The target is the DUF1488 domain-containing protein from Betaproteobacteria.

Target sequence: MQIIFPKQSAIDPDTMGVAFPVEVDGVRRRVLISTEALEDHFGGDHNPDKKSVFEANRHIIEAKARQIIESGAQGDVLLRTAMF

Starting binder sequence: SEEEEAERRLRALSARQVHIAAVLYLRENDPLLLELYRDAAARAKARIEREAAAGSGLTEEERTEKYKDRLIMFVRLNLSVEEQFEVARIGRQQ

This is the structural model for those sequences.
Amino acid sequence: MQIIFPKQSAIDPDTMGVAFPVEVDGVRRRVLISTEALEDHFGGDHNPDKKSVFEANRHIIEAKARQIIESGAQGDVLLRTAMF
Amino acid sequence: SEEEEAERRLRALSARQVHIAAVLYLRENDPLLLELYRDAAARAKARIEREAAAGSGLTEEERTEKYKDRLIMFVRLNLSVEEQFEVARIGRQQ
Repeated sequence: MQIIFPKQSAIDPDTMGVAFPVEVDGVRRRVLISTEALEDHFGGDHNPDKKSVFEANRHIIEAKARQIIESGAQGDVLLRTAMF
Repeated sequence: SEEEEAERRLRALSARQVHIAAVLYLRENDPLLLELYRDAAARAKARIEREAAAGSGLTEEERTEKYKDRLIMFVRLNLSVEEQFEVARIGRQQ
């Protein structure tokens, strides 16, 4: 299984969390990290710029997403506060 | 303010104009962000369709406005004010 994370991210207007892409064996999927997870675990509770909070911690967040994908999760990957 | 003026110009467009303009702009300027935009737009459309099927009480016009609002929010949250003006300019041509 080959997992690659392209460098783009976006604030998701529906949830206000951060969405970012992942490529799994050449197929693009979406990862979403909740605002709550960013606030609870990455210092986002004092920073309204959630995209910058995400980017500062991107490597940790991507590692969690990789772990979940490697465990067999399909489709969109949802990273909630309980997972950290 | 510039932010308010950009928003006014985006909101003067139809939902179709916003969508086409966002796609055209991002395709030429940020194709990775285009993919995230397409995902957000598809989810916004699916959400509105689910609400219609569930009997939300909203008219078709109100649902279209909610859909447009989600597209504009993506643009405002993720593009600079200068980029927002360019999206609005492209949208007027559609």

Every structure and every verdict on binding below was inferred by computation from predicted models; nothing was measured.

## Step 1: Leu36→Glu

The mutation Leu36→Glu was predicted to weaken affinity for the target by a large margin. Leu36 sits on the binder's third helix, and in the starting design its side chain lay against the target's Gln8, Ser9, Ala10, Phe20 and Pro21, a largely nonpolar patch. With glutamate there, the model gave no reliable placement, so the new contacts cannot be read. A likely reason is that a charged side chain is costly to bury against residues such as Ala10 and Phe20. Leu36 was kept.

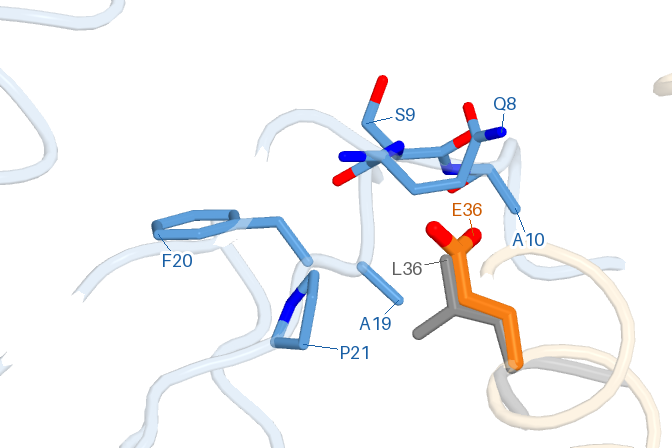
Close-up of Leu36→Glu, with the old side chain in gray, the new one in orange and target residues Gln8, Ser9, Ala10, Ala19, Phe20 and Pro21 in blue; the variant is laid onto the earlier design's pose. Throughout, dashed lines are the polar contacts of just the one model drawn; a bond that most other predictions lack is treated as absent in the text.

## Step 2: Met73→Phe

Carrying Met73→Phe, the binder was predicted to bind much worse than the working design. Met73 is on the fourth helix, where it made only slight contact with the target's Pro13. The phenylalanine packed against Pro13 and Met16, and the side chain of the binder's Arg70 gained a hydrogen bond to the backbone of Pro13. On paper that is a fuller interface, so the contacts do not explain the predicted loss. The extra bulk may have carried a cost that they do not show. Met73 stayed.

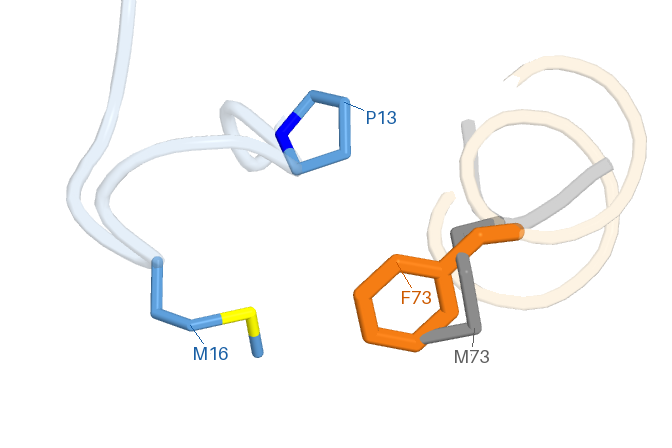
Close-up of Met73→Phe beside target residues Pro13 and Met16.

## Step 3: Leu36→Val

With Leu36→Val in place, the target was expected to be engaged much less well than by the working design. This mutation kept position 36 nonpolar but shortened it. Valine still touched the target's Gln8 and Ala10, but contact with Ser9, Phe20 and Pro21 was gone. Nearby, the binder's Asp30 lost its hydrogen bond to Gln8, and Leu33 no longer packed on that residue. The smaller side chain probably could not fill the space that leucine had occupied. Leu36 was retained.

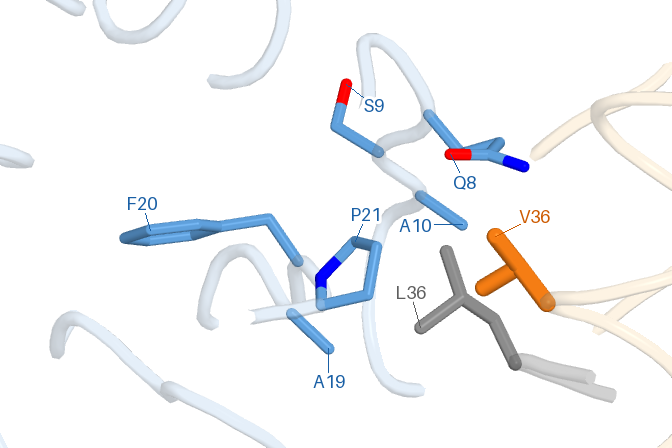
Close-up of Leu36→Val beside target residues Gln8, Ser9, Ala10, Ala19, Phe20 and Pro21.

## Step 4: Arg70→Glu

For Arg70→Glu, the call on predicted affinity was down, by a plain margin. Arg70, on the fourth helix, formed a salt bridge with the target's Asp14. Glutamate reversed the charge and left two acidic side chains near each other. Met73 did pick up packing on Pro13, but that gain evidently did not make up the difference in the prediction. The simplest reading is that attraction had been exchanged for repulsion. Arg70 remained in the working design.

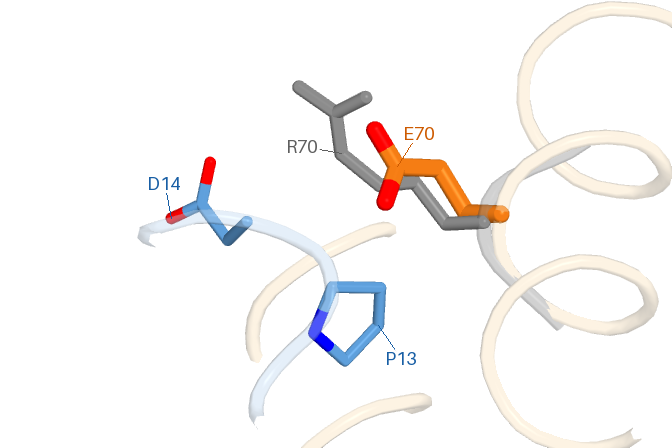
Close-up of Arg70→Glu beside target residues Pro13 and Asp14.

## Step 5: Asn78→Phe

The mutation Asn78→Phe was predicted to weaken affinity for the target severely. Asn78, also on the fourth helix, packed on the target's Ala10 and Ile11, and its side chain hydrogen-bonded to the backbone of Ile11. Phenylalanine is larger and its side chain cannot make such a hydrogen bond. The model found no dependable position for it, so what replaced the old contacts is unknown. The loss of that polar partner, the added size, or both may lie behind the result. Asn78 was kept.

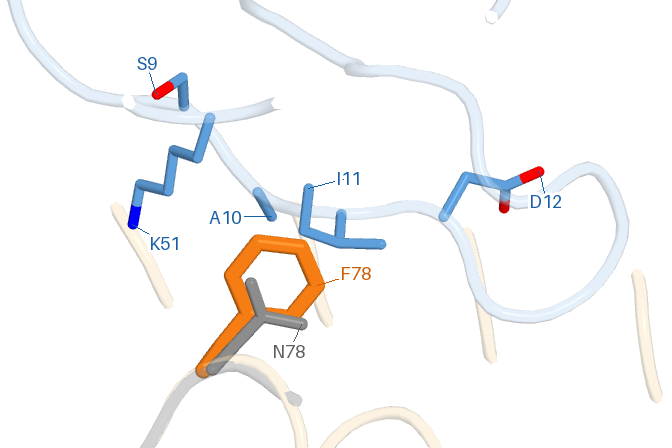
Close-up of Asn78→Phe beside target residues Ser9, Ala10, Ile11, Asp12 and Lys51, with the variant laid onto the earlier design's pose.

## Step 6: Leu33→Asn

Carrying Leu33→Asn, the binder was predicted to bind worse than the working design. Leu33, on the third helix, packed on the target's Gln8. Asparagine made only loose contact with Gln8, Ser9 and Lys51. The surroundings shifted too: the backbone of the binder's Leu32 gained a hydrogen bond to Gln8, while Asp30 lost its own bond to that residue and Glu35 lost its salt bridge with the target's Arg28. A shorter, polar side chain probably gave up useful nonpolar packing. Leu33 stayed.

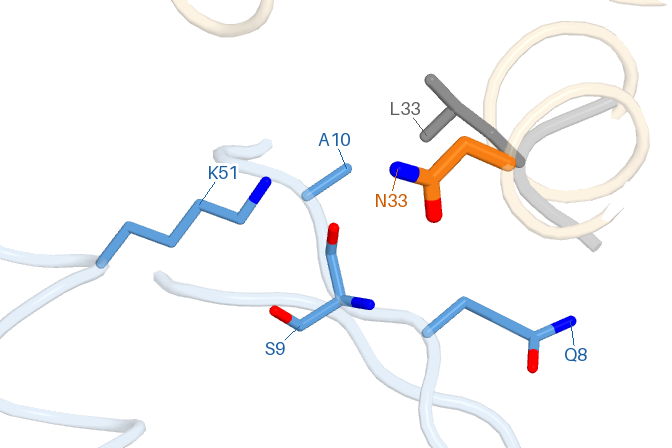
Close-up of Leu33→Asn beside target residues Gln8, Ser9, Ala10 and Lys51.

## Step 7: Phe74→Leu

With Phe74→Leu in place, the target was expected to be engaged less well than by the working design. Phe74, on the fourth helix, packed on both Ala10 and Pro13 of the target. Leucine held on to Pro13 but lost Ala10, while the binder's Met73 came into packing contact with Pro13. The mutation preserved the nonpolar character of the position, so the likely problem was the loss of size and of the flat aromatic ring. Phe74 was retained.

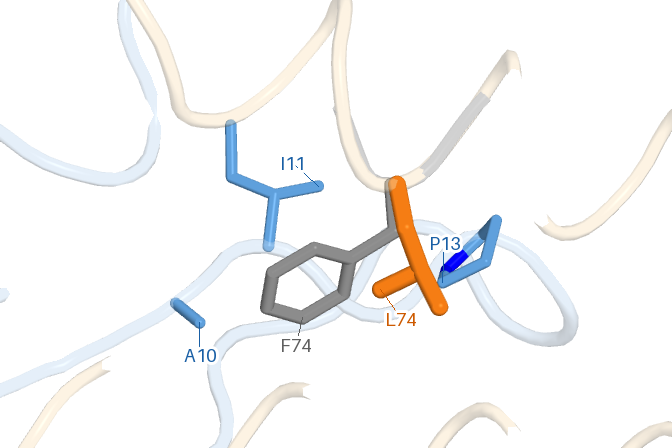
Close-up of Phe74→Leu beside target residues Ala10, Ile11 and Pro13.

## Step 8: Leu33→Thr

For Leu33→Thr, predicted affinity was again marked down, plainly but not drastically. This was a second replacement at position 33, this time with a side chain that is part polar and part nonpolar. Threonine made only marginal contact with the target's Gln8, where leucine had packed, and the binder's Glu35 again lost its salt bridge with Arg28. As with asparagine, the shorter and more polar side chain seems to have been a poor substitute for leucine's greasy reach. Leu33 was kept.

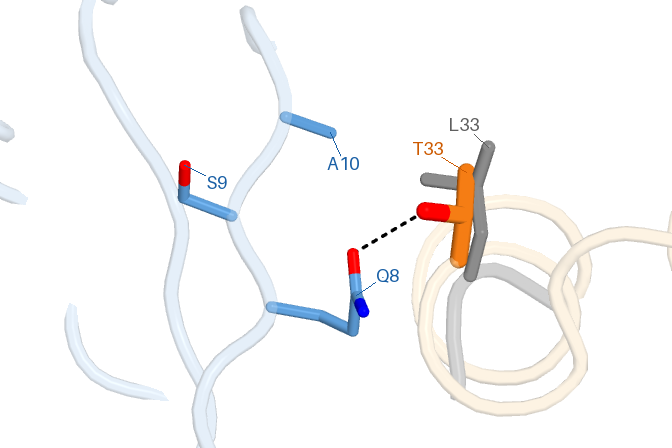
Close-up of Leu33→Thr beside target residues Gln8, Ser9 and Ala10.

## Step 9: Ala40→Phe, Arg43→Ala and Glu61→Arg

Together, Ala40→Phe, Arg43→Ala and Glu61→Arg were predicted to leave affinity for the target about as it was. On the third helix, Phe40 packed on the target's Pro13 and Asp14, where Ala40 had made only slight contact. Arg43 had packed on the target's Arg30 despite their like charges; Ala43 scarcely reached it. Position 61, on the fourth helix, had no steady target contact before or after. Arg70 and Met73 also gained contacts with Pro13. Gains at one site may have offset losses at another, but the combination cannot separate them. None of the three was carried forward.

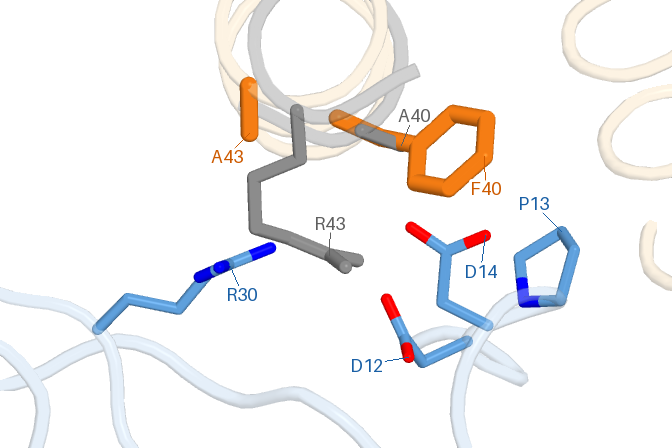
Close-up of Ala40→Phe and Arg43→Ala beside target residues Asp12, Pro13, Asp14 and Arg30.

## Step 10: Glu35→Tyr, Arg47→His and Asn78→Val

Carrying Glu35→Tyr, Arg47→His and Asn78→Val, the binder was predicted to bind far worse than the working design. Three polar interactions were at stake: Glu35's salt bridge with the target's Arg28, Arg47's salt bridge with Asp14, and the hydrogen bond from Asn78's side chain to the backbone of Ile11. None of the replacements had a trustworthy placement. Valine cannot supply that side-chain hydrogen bond, and tyrosine lacks glutamate's negative charge, but the blame cannot be divided among the mutations. All three original residues stayed.

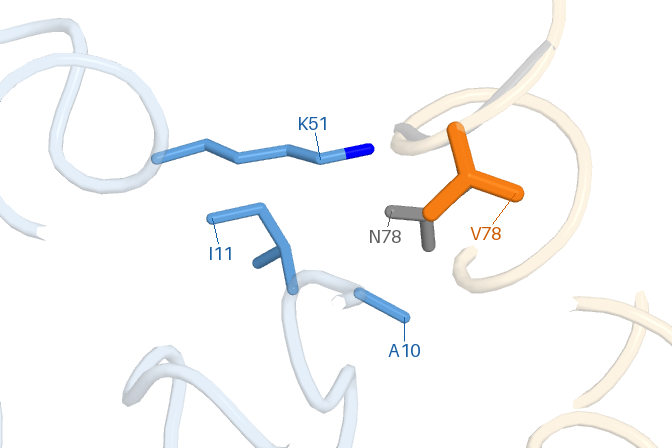
Close-up of Asn78→Val beside target residues Ala10, Ile11 and Lys51, with the variant laid onto the earlier design's pose.

## Step 11: Leu77→Val

With Leu77→Val in place, the target was expected to be engaged better than by the working design. Position 77 is on the fourth helix, and valine packed on the same target residues as leucine had: Ile11, Pro13 and Met16. Elsewhere, Glu35 gained a hydrogen bond to Gln8, while Asp30 lost its bond to that residue and Leu33 lost its packing there. A slightly smaller nonpolar side chain may simply fit this spot better, though the contacts alone do not prove it. Val77 entered the working design.

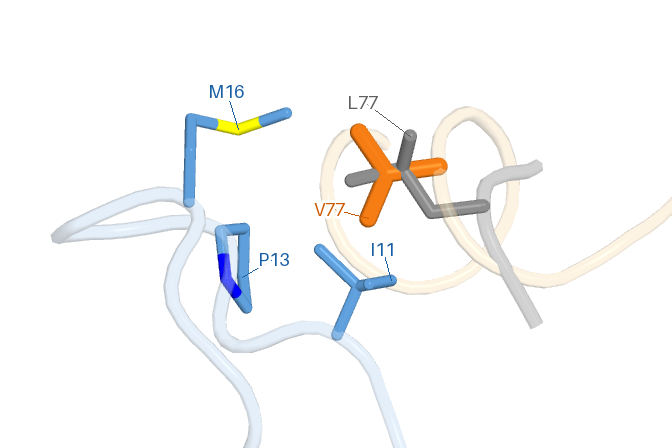
Close-up of Leu77→Val beside target residues Ile11, Pro13 and Met16.

## Step 12: Leu32→Asp

For Leu32→Asp, made on the Val77 design, the predicted affinity call was down. Leu32, on the third helix, packed on the target's Lys7 and Gln8. Aspartate kept contact with Gln8 but lost Lys7, and no salt bridge with that lysine appeared. The mutation therefore gave up nonpolar packing without the charge pairing that might have repaid it, which is a plausible reason for the result. Leu32 remained for the time being.

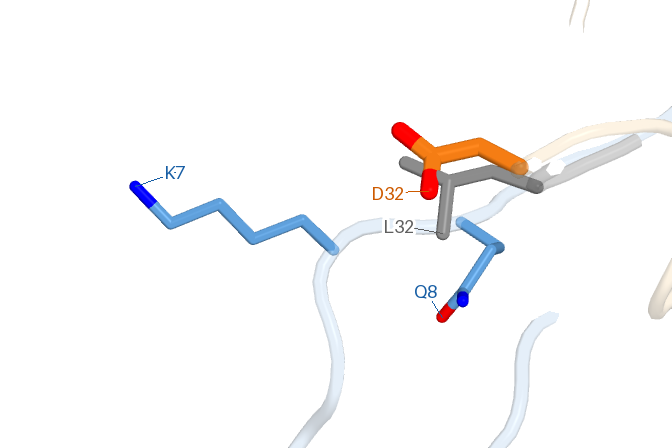
Close-up of Leu32→Asp, made on the Val77 design, beside target residues Lys7 and Gln8.

## Step 13: Arg43→Glu

The mutation Arg43→Glu was predicted to weaken affinity for the target. In the working design, Arg43 packed on the target's Arg30, a like-charged neighbor, and formed a salt bridge with Asp76. Glutamate paired with Arg30 instead, and losing the bond to Asp76 was part of the price. Other changes were mixed: Leu36 packed on Phe20, Asp39 paired with Arg28 and Ala40 packed on Pro13, but Glu35 lost its hydrogen bond to Gln8 and Val77 its packing on Pro13. The contacts do not clearly account for the outcome. Arg43 was kept.

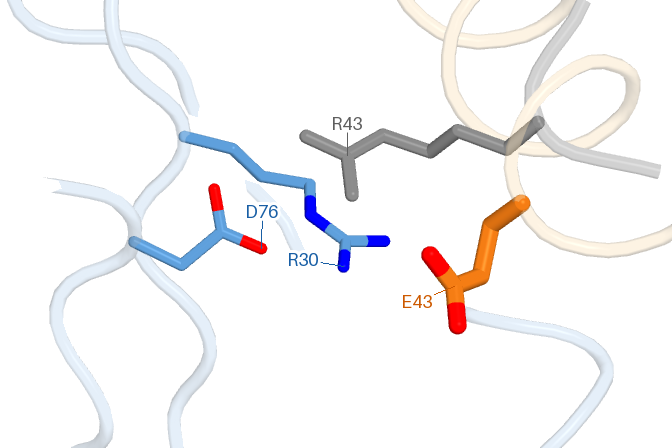
Close-up of Arg43→Glu beside target residues Arg30 and Asp76.

## Step 14: Leu33→Met, Leu36→Met and Glu62→Ala

Carrying Leu33→Met, Leu36→Met and Glu62→Ala, the binder was predicted to bind better than the working design. Met33 packed on the target's Ala10, as Leu33 had in that design. Met36 kept the contacts with Gln8, Ser9 and Ala10 and added Ala19. Position 62, on the fourth helix, had no steady target contact either way. Methionine's long, flexible, nonpolar side chain may suit this surface, but the mutations were not tested apart, so none can claim the gain. All three joined Val77 in the working design.

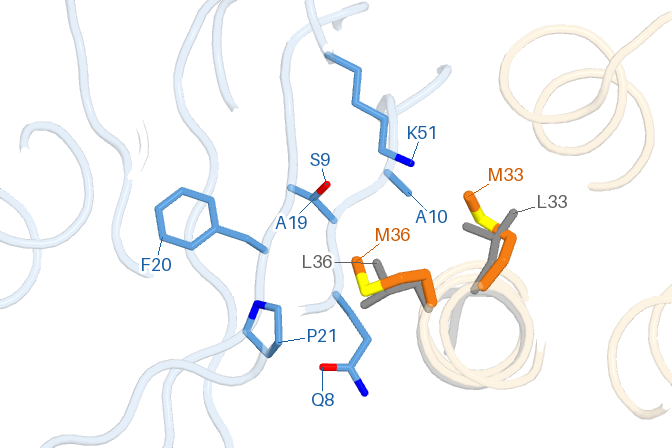
Close-up of Leu33→Met and Leu36→Met beside target residues Gln8, Ser9, Ala10, Ala19, Phe20, Pro21 and Lys51.

## Step 15: Leu32→Glu

With Leu32→Glu in place, the target was expected to be engaged about as well as by the working design. Glutamate kept leucine's packing on Lys7 and Gln8 and added a salt bridge with Lys7. An acidic side chain next to a lysine is sensible chemistry, yet the new pairing brought no clear predicted gain. The benefit of the charge may have been balanced by the loss of a nonpolar side chain. Leu32 was retained.

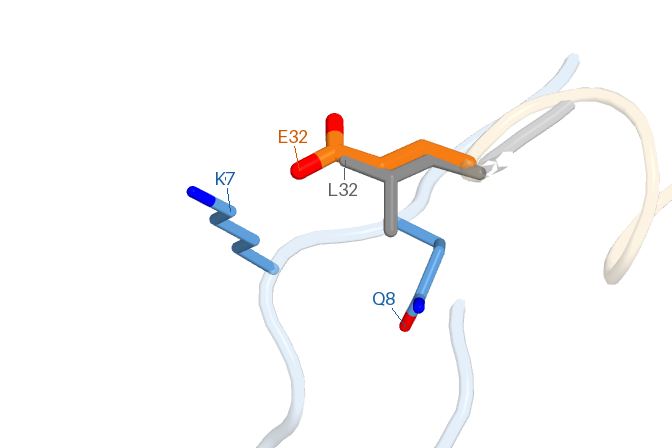
Close-up of Leu32→Glu beside target residues Lys7 and Gln8.

## Step 16: Leu32→Asp

For Leu32→Asp, tried again but now alongside Met33, Met36, Ala62 and Val77, the predicted affinity call was up. This time aspartate packed on both Lys7 and Gln8, formed a salt bridge with Lys7 and hydrogen-bonded to Gln8. The binder's Arg47 lost its salt bridge with Asp14. The fuller set of polar contacts, absent when the same mutation was made earlier, is the likeliest reason for the different result. Asp32 was carried forward.

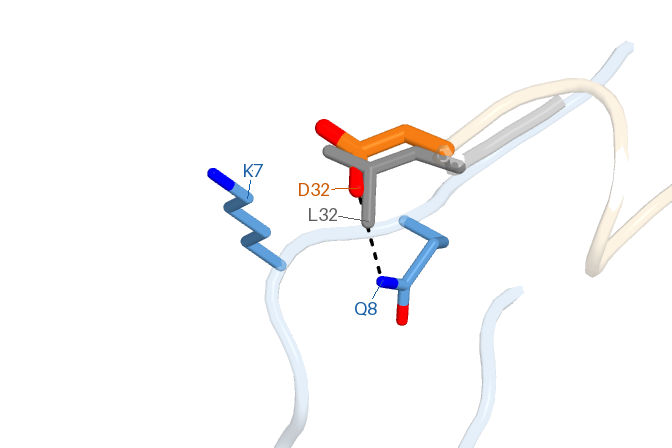
Close-up of Leu32→Asp, made on the design with Met33, Met36, Ala62 and Val77, beside target residues Lys7 and Gln8.

## The final design

The best design overall was the one from step 16, with Asp32, Met33, Met36, Ala62 and Val77. It was predicted to bind far better than the starting design, and its modelled interface was confident.

Final binder sequence: SEEEEAERRLRALSARQVHIAAVLYLRENDPDMLEMYRDAAARAKARIEREAAAGSGLTEEARTEKYKDRLIMFVRVNLSVEEQFEVARIGRQQ

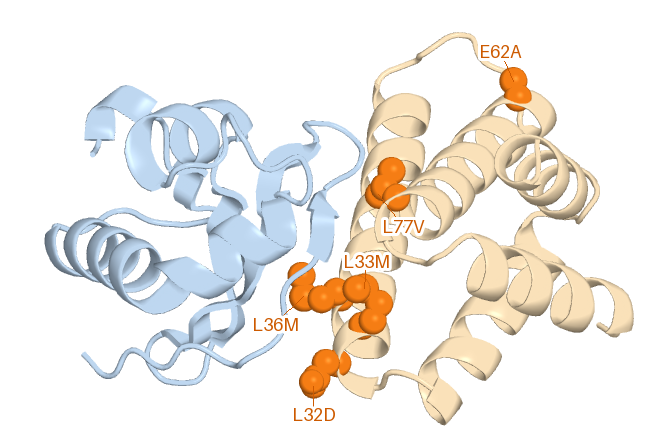
The whole final complex, with the target in pale blue, the binder in pale orange and the side chains that differ from the start shown as orange spheres.

## What this target wants from a binder

The predictions favor a nonpolar core framed by well-placed charges. On the third helix, positions 33 and 36 face the target around Gln8 and Ala10 and call for long, nonpolar side chains. Leucine served, and methionine at both came with a predicted gain, though alongside Ala62. Polar replacements at 33, and either glutamate or the shorter valine at 36, are best avoided.

On the fourth helix, Phe74 should stay aromatic to cover Ala10 and Pro13, since leucine was predicted to be worse. Position 77 favors valine over leucine against Ile11, Pro13 and Met16. Met73 is better left alone: phenylalanine added contacts and still fared much worse. Asn78 looks worth keeping for its hydrogen bond to the backbone of Ile11; phenylalanine did badly there, as did valine, though valine was tested only in company.

Around this core, charge should complement the target. Arg70 pairs with Asp14, and reversing its charge was unfavorable. Arg43 pairs with Asp76, and glutamate there was predicted to be worse, although alanine was tolerated within a combination. Glu35 pairs with Arg28, but its importance was never isolated. Position 32 can use an acid to meet Lys7, with a caution: aspartate helped only in the later design, where it reached both Lys7 and Gln8, and glutamate merely broke even. A matching charge is worth trying here, but the predictions favor it only when the surrounding interface lets it make its contacts.